The binder covers a patch of aromatic and aliphatic side chains, set on the target's strands and a helix and bordered by loops rich in acidic residues. The target is a bacterial Activator of Hsp90 ATPase homologue 1/2-like C-terminal domain-containing protein. The binder, a 67-residue minibinder, meets it with two helices and their connecting loop. All structures and binding effects here are inferred by computation, not observed.

Target sequence: MKTQPQITVEATIDAPVEIVWKAWNTPADIMQWNAADPSWHCPSSKNDLRVNGKFSNRMEARDGSFGFDFEGTYQQVDLHEKISYTMADGREVSTLFSSKGDTTIITTTFDAETENDPEFQKQGWQAILSNFKKYVESAY

Starting binder: QNYAAMSATGLAKEAIWLKKAIKRQKKYRLTRSGLLTKEQIDELVRVIEQTKRDLVEVKALYKEALA

Backbone model:
Amino acid sequence: MKTQPQITVEATIDAPVEIVWKAWNTPADIMQWNAADPSWHCPSSKNDLRVNGKFSNRMEARDGSFGFDFEGTYQQVDLHEKISYTMADGREVSTLFSSKGDTTIITTTFDAETENDPEFQKQGWQAILSNFKKYVESAY
Amino acid sequence: QNYAAMSATGLAKEAIWLKKAIKRQKKYRLTRSGLLTKEQIDELVRVIEQTKRDLVEVKALYKEALA
């Protein structure tokens, strides 16, 4: 059993799963939705979507005051159903896609980091997922 | 970052920028730490502390420029 909490966030997207999957995984789309705060942006994305493939998303404050690479290695890639990956520090992230015809429920469960309050981490991930919802429903 | 070469107007603008940067960095640490590895969290903390030190220096130089 892991000793740190797992956190789950979800969103219901008014789009079919094929579109949700494409927008979740396409670098050009990722660069549009991945920065849920307008003072930040994602200026580049690379995504080798396969088991043992890697992704890397560059996250930067627009004022240049900080930046980092959000990276992971895929453990599971089940088309239109599930993606899981491991972050560089060993924390796991899993995303499920549940198709309901013209809507999709996307659910992300991740291992919390140990220094900050889990509720703030949940709110942060939820904000990204909510921005993804807004993006898909307006751009597709 | 040669603050000693800056005009009083430049120092005032820099202090404003540094205050805003600290606010954004702290907000990101609080609300987005779940996206960061431990090493990246440690680096963000170091960046925040350095930005605070820069602000202290800029404010001191600004007071000198007004004297």

Every substitution is in the binder. Each mutant is made from the running best, initially the starting binder, and compared with it.

## Mutant 1

Q: By your best estimate, do Thr31 to Val and Ser33 to Gly together strengthen, weaken or preserve binding?

A: They weaken it, by this estimate. In the first helix, Ser33 hydrogen-bonds to target Glu113 and Asn116, which glycine only grazes, while position 31 makes little contact either way. Losing the serine hydroxyl is a plausible cause, though neither substitution is tested alone.

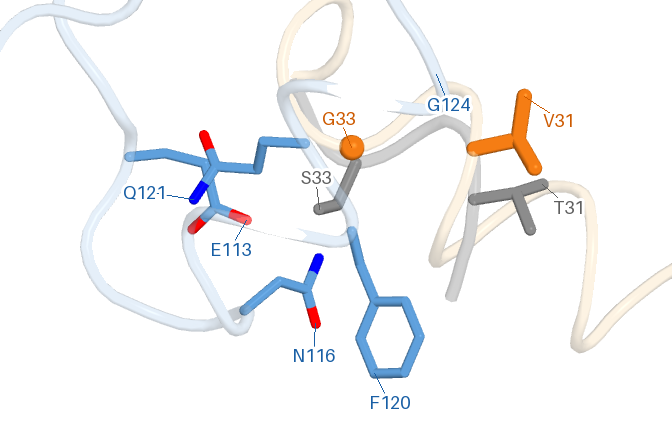
Thr31 to Val and Ser33 to Gly, with old side chains gray, new ones orange and target residues blue, including Glu113, Asn116 and Phe120. The close-ups each come from a single predicted structure, whose polar contacts are dashed; the text follows the consensus of the predictions, so the two can differ.

## Mutant 2

Q: Does the Thr37 to Ile mutant retain less affinity than the running best?

A: Yes, it is predicted to retain less. Thr37, in the binder's loop, rests against target Asp89. The isoleucine cannot be placed reliably, so a preference for a small polar residue is only a guess.

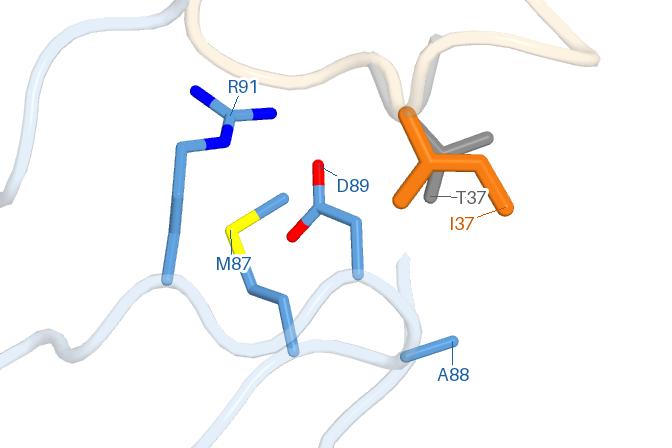
Thr37 to Ile, with target Met87, Asp89 and Arg91.

## Mutant 3

Q: Is a mutant with Leu36 to Asp and Leu44 to Trp likely to gain or lose affinity?

A: Likely to lose a great deal. Leu36 in the loop lies against target Phe68, and Leu44 in the second helix against target Phe66. The new geometry is uncertain, but either charge or bulk could disturb this hydrophobic packing.

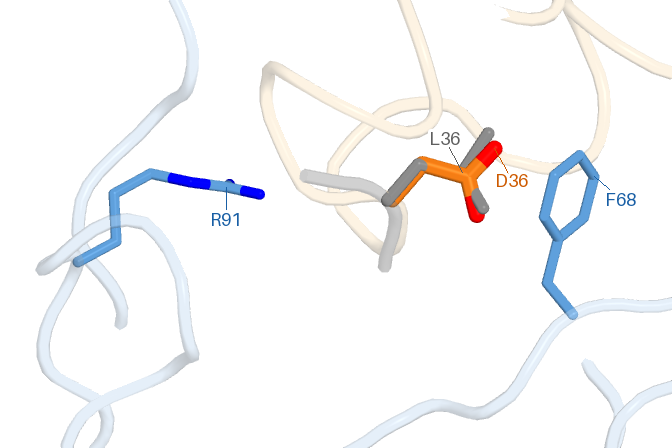
Leu36 to Asp, with target Phe68 and Arg91.

## Mutant 4

Q: Would you estimate that Tyr28 to Trp strengthens, weakens or preserves binding?

A: It strengthens it greatly, by this estimate, and becomes the running best. From the first helix, tyrosine touches target Trp40 and Phe68, whereas tryptophan meets target Trp40, Ala61 and Phe66. Binder Leu36 and Glu43 also gain contact with that phenylalanine. The larger ring probably fills this nonpolar surface better.

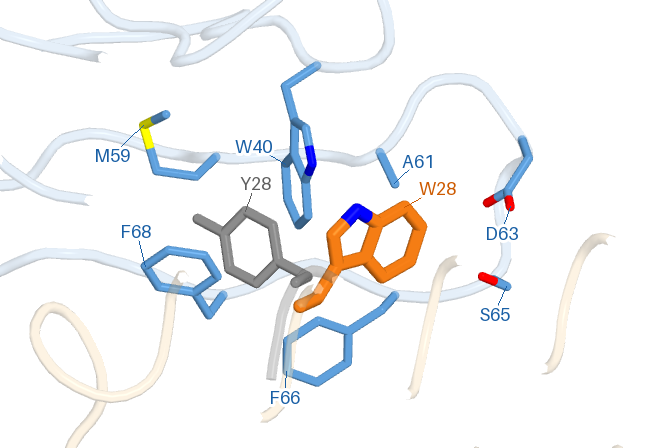
Tyr28 to Trp, with target Trp40, Ala61, Phe66 and Phe68.

## Mutant 5

Q: Does Leu36 to Arg leave less affinity than the running best has?

A: Yes, predicted affinity falls. Arginine keeps the loop's contacts with target Phe66 and Phe68 and its backbone hydrogen bond to target Arg91, while binder Trp28 loses Phe66. A charged group may suit these rings less well than leucine does.

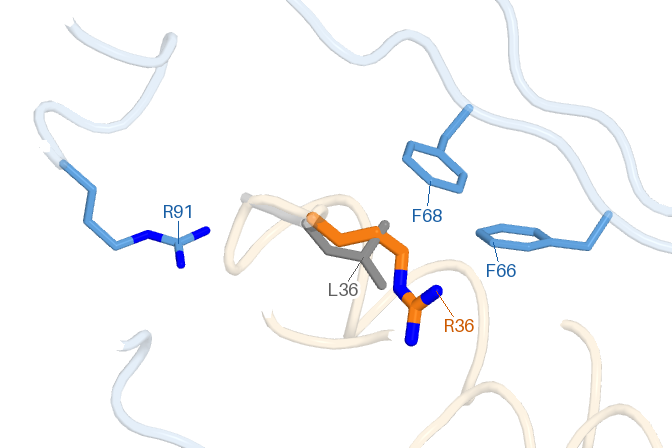
Leu36 to Arg, with target Phe66, Phe68 and Arg91.

## Mutant 6

Q: With Leu36 to Tyr and Thr37 to Lys, is the binder likely to gain or lose affinity?

A: Likely to lose heavily. Tyrosine still meets target Phe66 and Phe68, and lysine still meets target Asp89, although binder Trp28 parts from Phe66. Such similar contacts do not explain the size of the drop.

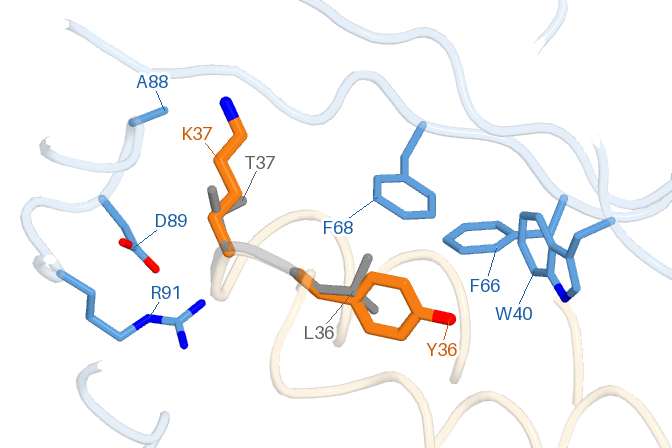
Leu36 to Tyr and Thr37 to Lys, with target Phe66, Phe68 and Asp89.

## Mutant 7

Q: What is your estimate for Leu36 to Gln with Ile41 to Glu: stronger, weaker or preserved binding?

A: Weaker, by this estimate. Glutamine keeps leucine's partners. In the second helix, Ile41 leans on target Glu113; its replacement hydrogen-bonds to target Asn116 but brings negative charge near Glu113 and Glu115. Binder Ser33 also loses Glu113. Repulsion may contribute, as may the added polarity at position 36.

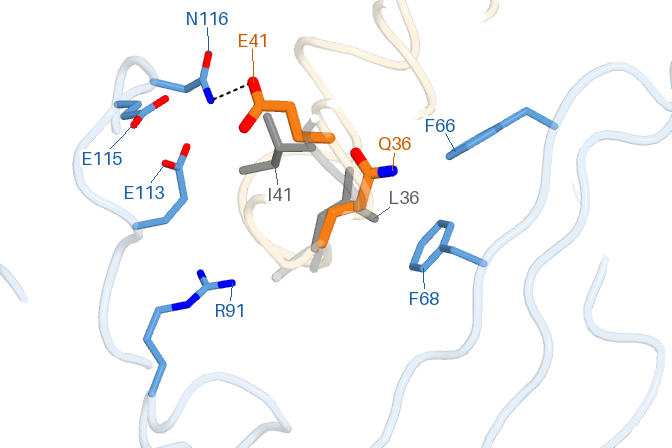
Leu36 to Gln and Ile41 to Glu, with target Phe68, Glu113, Glu115 and Asn116.

## Mutant 8

Q: Does the Leu35 to Ala mutant retain less affinity than the running best?

A: No, it is predicted to retain about the same, and Leu35 stays. At the end of the first helix, leucine touches target Phe68, Phe70, Trp125 and Ile128. Alanine reaches only the phenylalanines, while binder Arg32 gains Phe68. Even a well-surrounded side chain can apparently be dispensable.

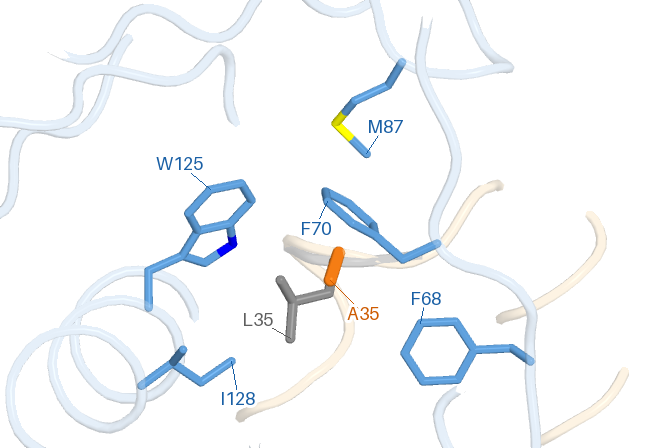
Leu35 to Ala, with target Phe68, Phe70, Trp125 and Ile128.

## Mutant 9

Q: Is Ser33 to Leu with Leu44 to Lys likely to gain or lose affinity?

A: Likely to lose a lot. Ser33 hydrogen-bonds to target Glu113, and Leu44 covers target Phe66. Neither replacement has a dependable modelled position. A greasy residue at a polar site, or a charged one at a greasy site, could be responsible.

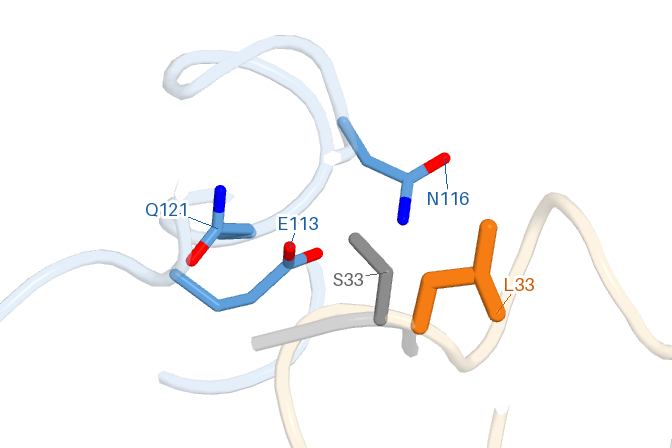
Ser33 to Leu, with target Glu113, Asn116 and Gln121.

## Mutant 10

Q: Could you estimate whether Leu36 to Tyr alone strengthens, weakens or preserves binding?

A: It weakens it greatly, by this estimate, so tyrosine needs no help from Lys37 to do harm. Its partners match leucine's, but binder Trp28 loses target Phe66, and binder Ser33 and Ile41 no longer pack against target Glu113. The rigid ring may nudge the surrounding interface out of place.

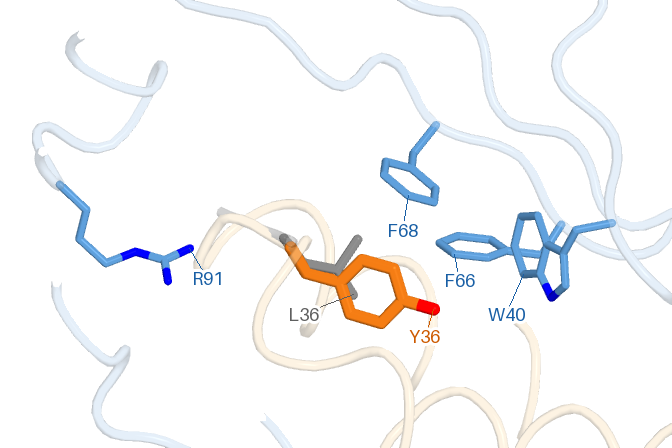
Leu36 to Tyr, with target Trp40, Phe66, Phe68 and Arg91.

## Mutant 11

Q: Does the Leu44 to Tyr mutant hold less affinity than the running best?

A: No, modelled affinity is about the same, and Leu44 stays. Either side chain lies against target Phe66, although binder Trp28 and Leu36 lose that ring in the mutant. This second-helix position seems to have room for an aromatic residue.

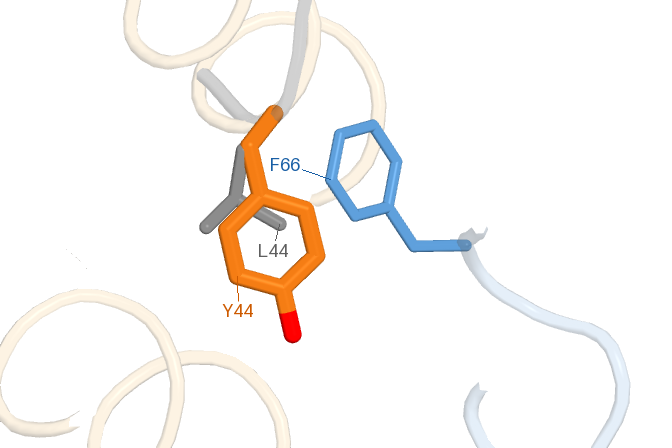
Leu44 to Tyr, with target Phe66.

## Mutant 12

Q: How do you assess Thr31 to Met: likely to gain or lose affinity?

A: Likely neither; affinity probably holds, and Thr31 stays. Threonine only skims target Phe120 and Gly124, whereas methionine settles against target Phe120 and Gln123. The added contact brings no evident benefit.

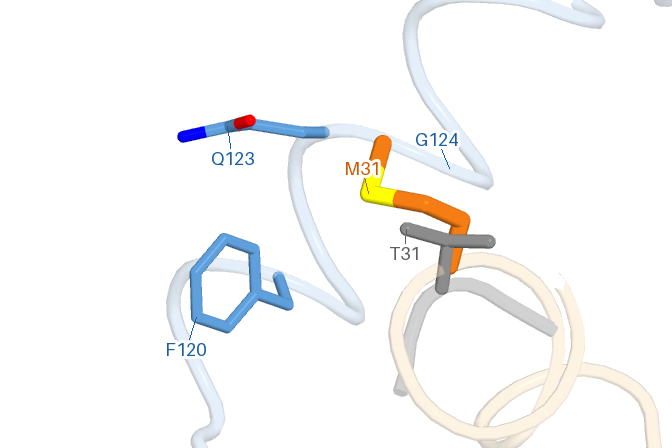
Thr31 to Met, with target Phe120, Gln123 and Gly124.

## Mutant 13

Q: By your estimate, does Ser33 to Asn strengthen, weaken or preserve binding?

A: It weakens it, as computed. Asparagine still touches target Asn116 but loses serine's hydrogen bond and packing with target Glu113. Polarity alone seems insufficient, and a need for the small hydroxyl would also fit the mutants carrying glycine or leucine here.

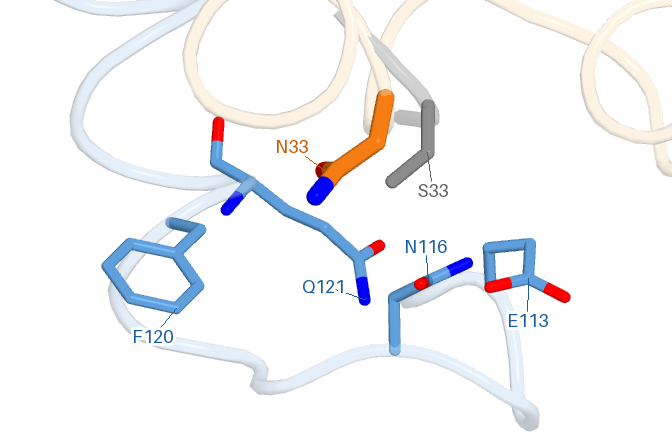
Ser33 to Asn, with target Glu113 and Asn116.

## Mutant 14

Q: Does the Leu35 to Asp mutant retain less affinity than the running best?

A: No, it is predicted to retain about the same, and Leu35 stays. Aspartate keeps target Phe68, Phe70 and Trp125 but loses Ile128. Charge among aromatic rings is usually costly, and the contacts do not explain this tolerance.

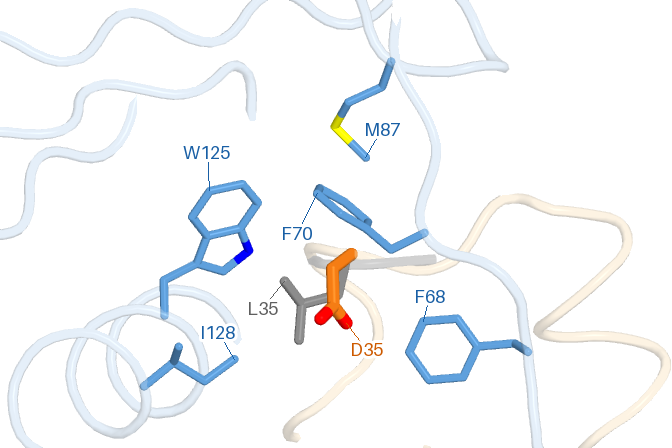
Leu35 to Asp, with target Phe68, Phe70, Trp125 and Ile128.

## Mutant 15

Q: Is the Val47 to Glu mutant likely to gain or lose affinity?

A: Likely to lose a great deal. From the second helix, valine just brushes target Ser65 and Phe66. Glutamate presses against Phe66, and binder Trp17 loses target Asp63. One possible cost is stripping water from a carboxylate with no positive partner.

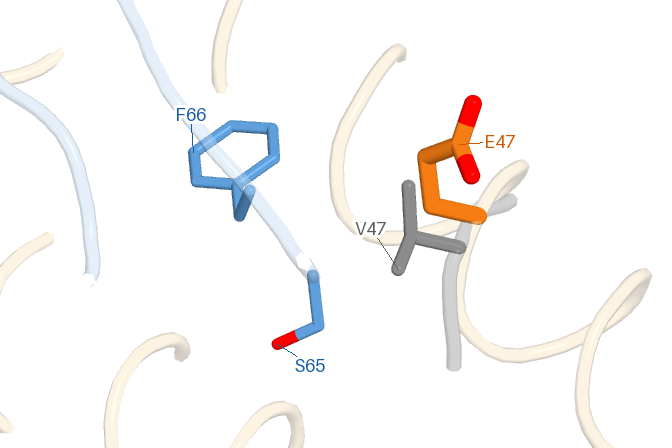
Val47 to Glu, with target Ser65 and Phe66.

## Mutant 16

Q: Would you estimate that Arg32 to Leu strengthens, weakens or preserves binding?

A: It strengthens it, by this estimate, and joins Trp28 in the running best. Both side chains reach from the first helix to target Trp40, but leucine presumably covers the ring without the cost of sheltering a charge. Binder Trp28 loses target Phe66 here too, so that loss is a poor explanation for earlier setbacks.

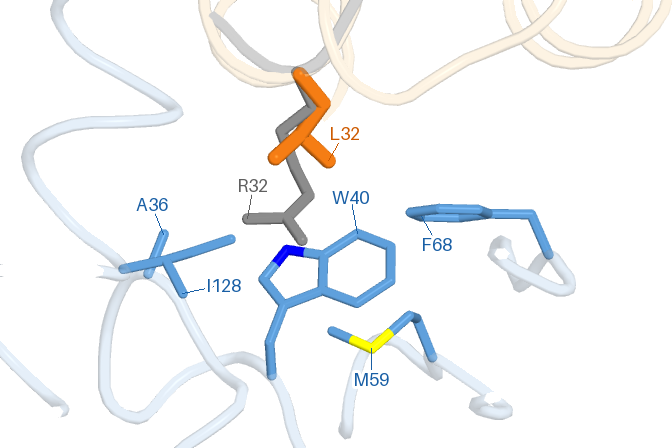
Arg32 to Leu, with target Trp40, Met59, Phe68 and Ile128.

## Mutant 17

Q: Do Leu36 to Met and Ile41 to Arg together leave less affinity than the running best has?

A: No, this mutant is predicted to hold more, and both substitutions carry forward. Flexible methionine keeps leucine's contacts. Arginine still rests on target Glu113 and adds salt bridges to it and Glu115, despite the nearby positive charge of target Arg91. Charge pairing is a plausible reason, but neither substitution can be credited separately.

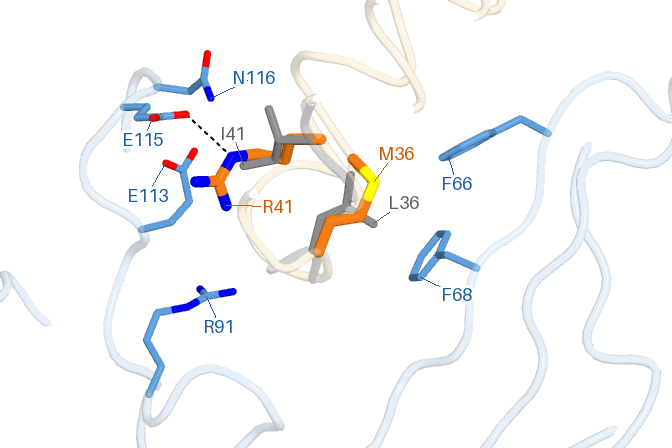
Leu36 to Met and Ile41 to Arg, with target Phe66, Phe68, Arg91, Glu113 and Glu115.

## Mutant 18

Q: How do you assess Gly34 to His: likely to gain or lose affinity?

A: Likely to lose affinity. Near the end of the first helix, the glycine backbone hydrogen-bonds to target Arg91 and Trp125. Histidine adds packing against target Gln121, Gly124 and Trp125 but forfeits the bond to Trp125, a residue binder Leu35 also loses. Its bulk may prevent a close backbone approach.

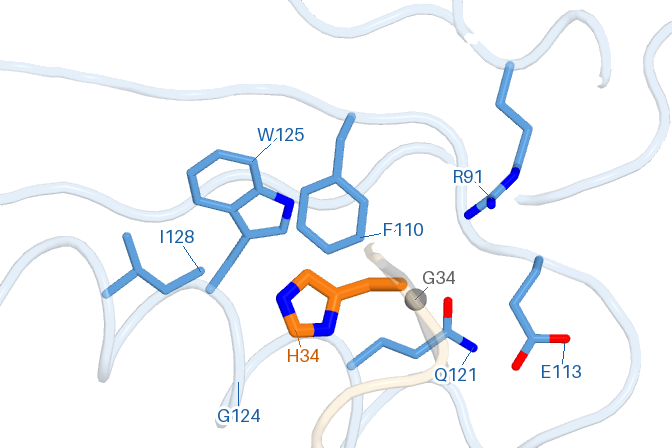
Gly34 to His, with target Arg91, Gln121, Gly124 and Trp125.

## Mutant 19

Q: Could you estimate whether Trp17 to His strengthens, weakens or preserves binding?

A: It roughly preserves it, by this estimate, and Trp17 stays. This first-helix tryptophan touches target Asp63, while histidine finds no lasting partner. The contact appears to contribute little.

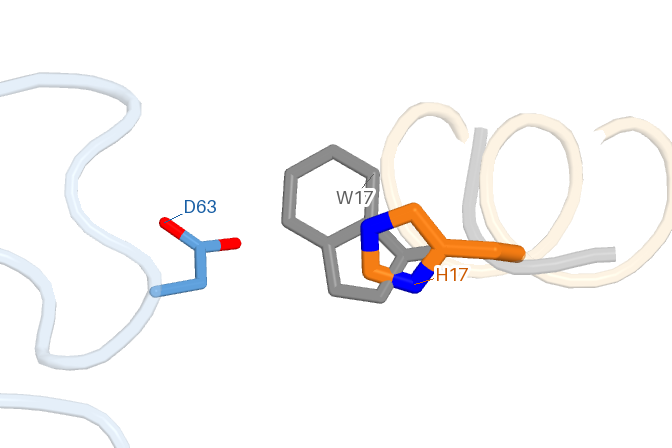
Trp17 to His, with target Asp63.

## The overall best

The best design carries Tyr28 to Trp, Arg32 to Leu, Leu36 to Met and Ile41 to Arg. It is predicted to bind far better than the starting binder, and its interface is modelled with confidence.

Final binder: QNYAAMSATGLAKEAIWLKKAIKRQKKWRLTLSGLMTKEQRDELVRVIEQTKRDLVEVKALYKEALA

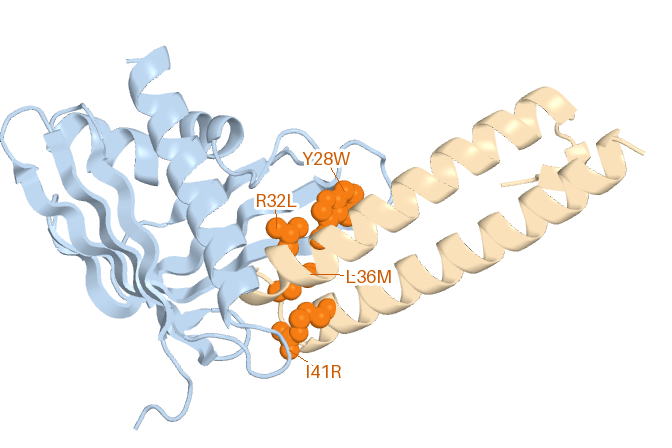
The final complex, with the target pale blue, the binder pale orange and side chains that differ from the start as orange spheres.

## What the predictions favor

The predictions favor hydrophobic cover for the target's aromatic patch. Binder Trp28 brings the largest gain, and Leu32 adds to it, both against target Trp40. At binder position 36, they favor leucine or methionine against target Phe66 and Phe68. Arginine and especially tyrosine fare worse there, as do the double mutants carrying aspartate or glutamine.

Near the binder's turn, they favor small residues: Ser33 to hydrogen-bond with target Glu113, and Gly34 to bring the backbone up to target Arg91 and Trp125. Binder Thr37 is preferred to isoleucine. Arginine at binder position 41 complements target Glu113 and Glu115, though its benefit is seen only alongside Met36.

Binder positions 17, 31 and 35 tolerate the single substitutions tried, and position 44 accepts leucine or tyrosine. The predictions argue against bulk at binder positions 33 and 34, charge at 32 and 36, and glutamate at 47 or, less certainly, at 41.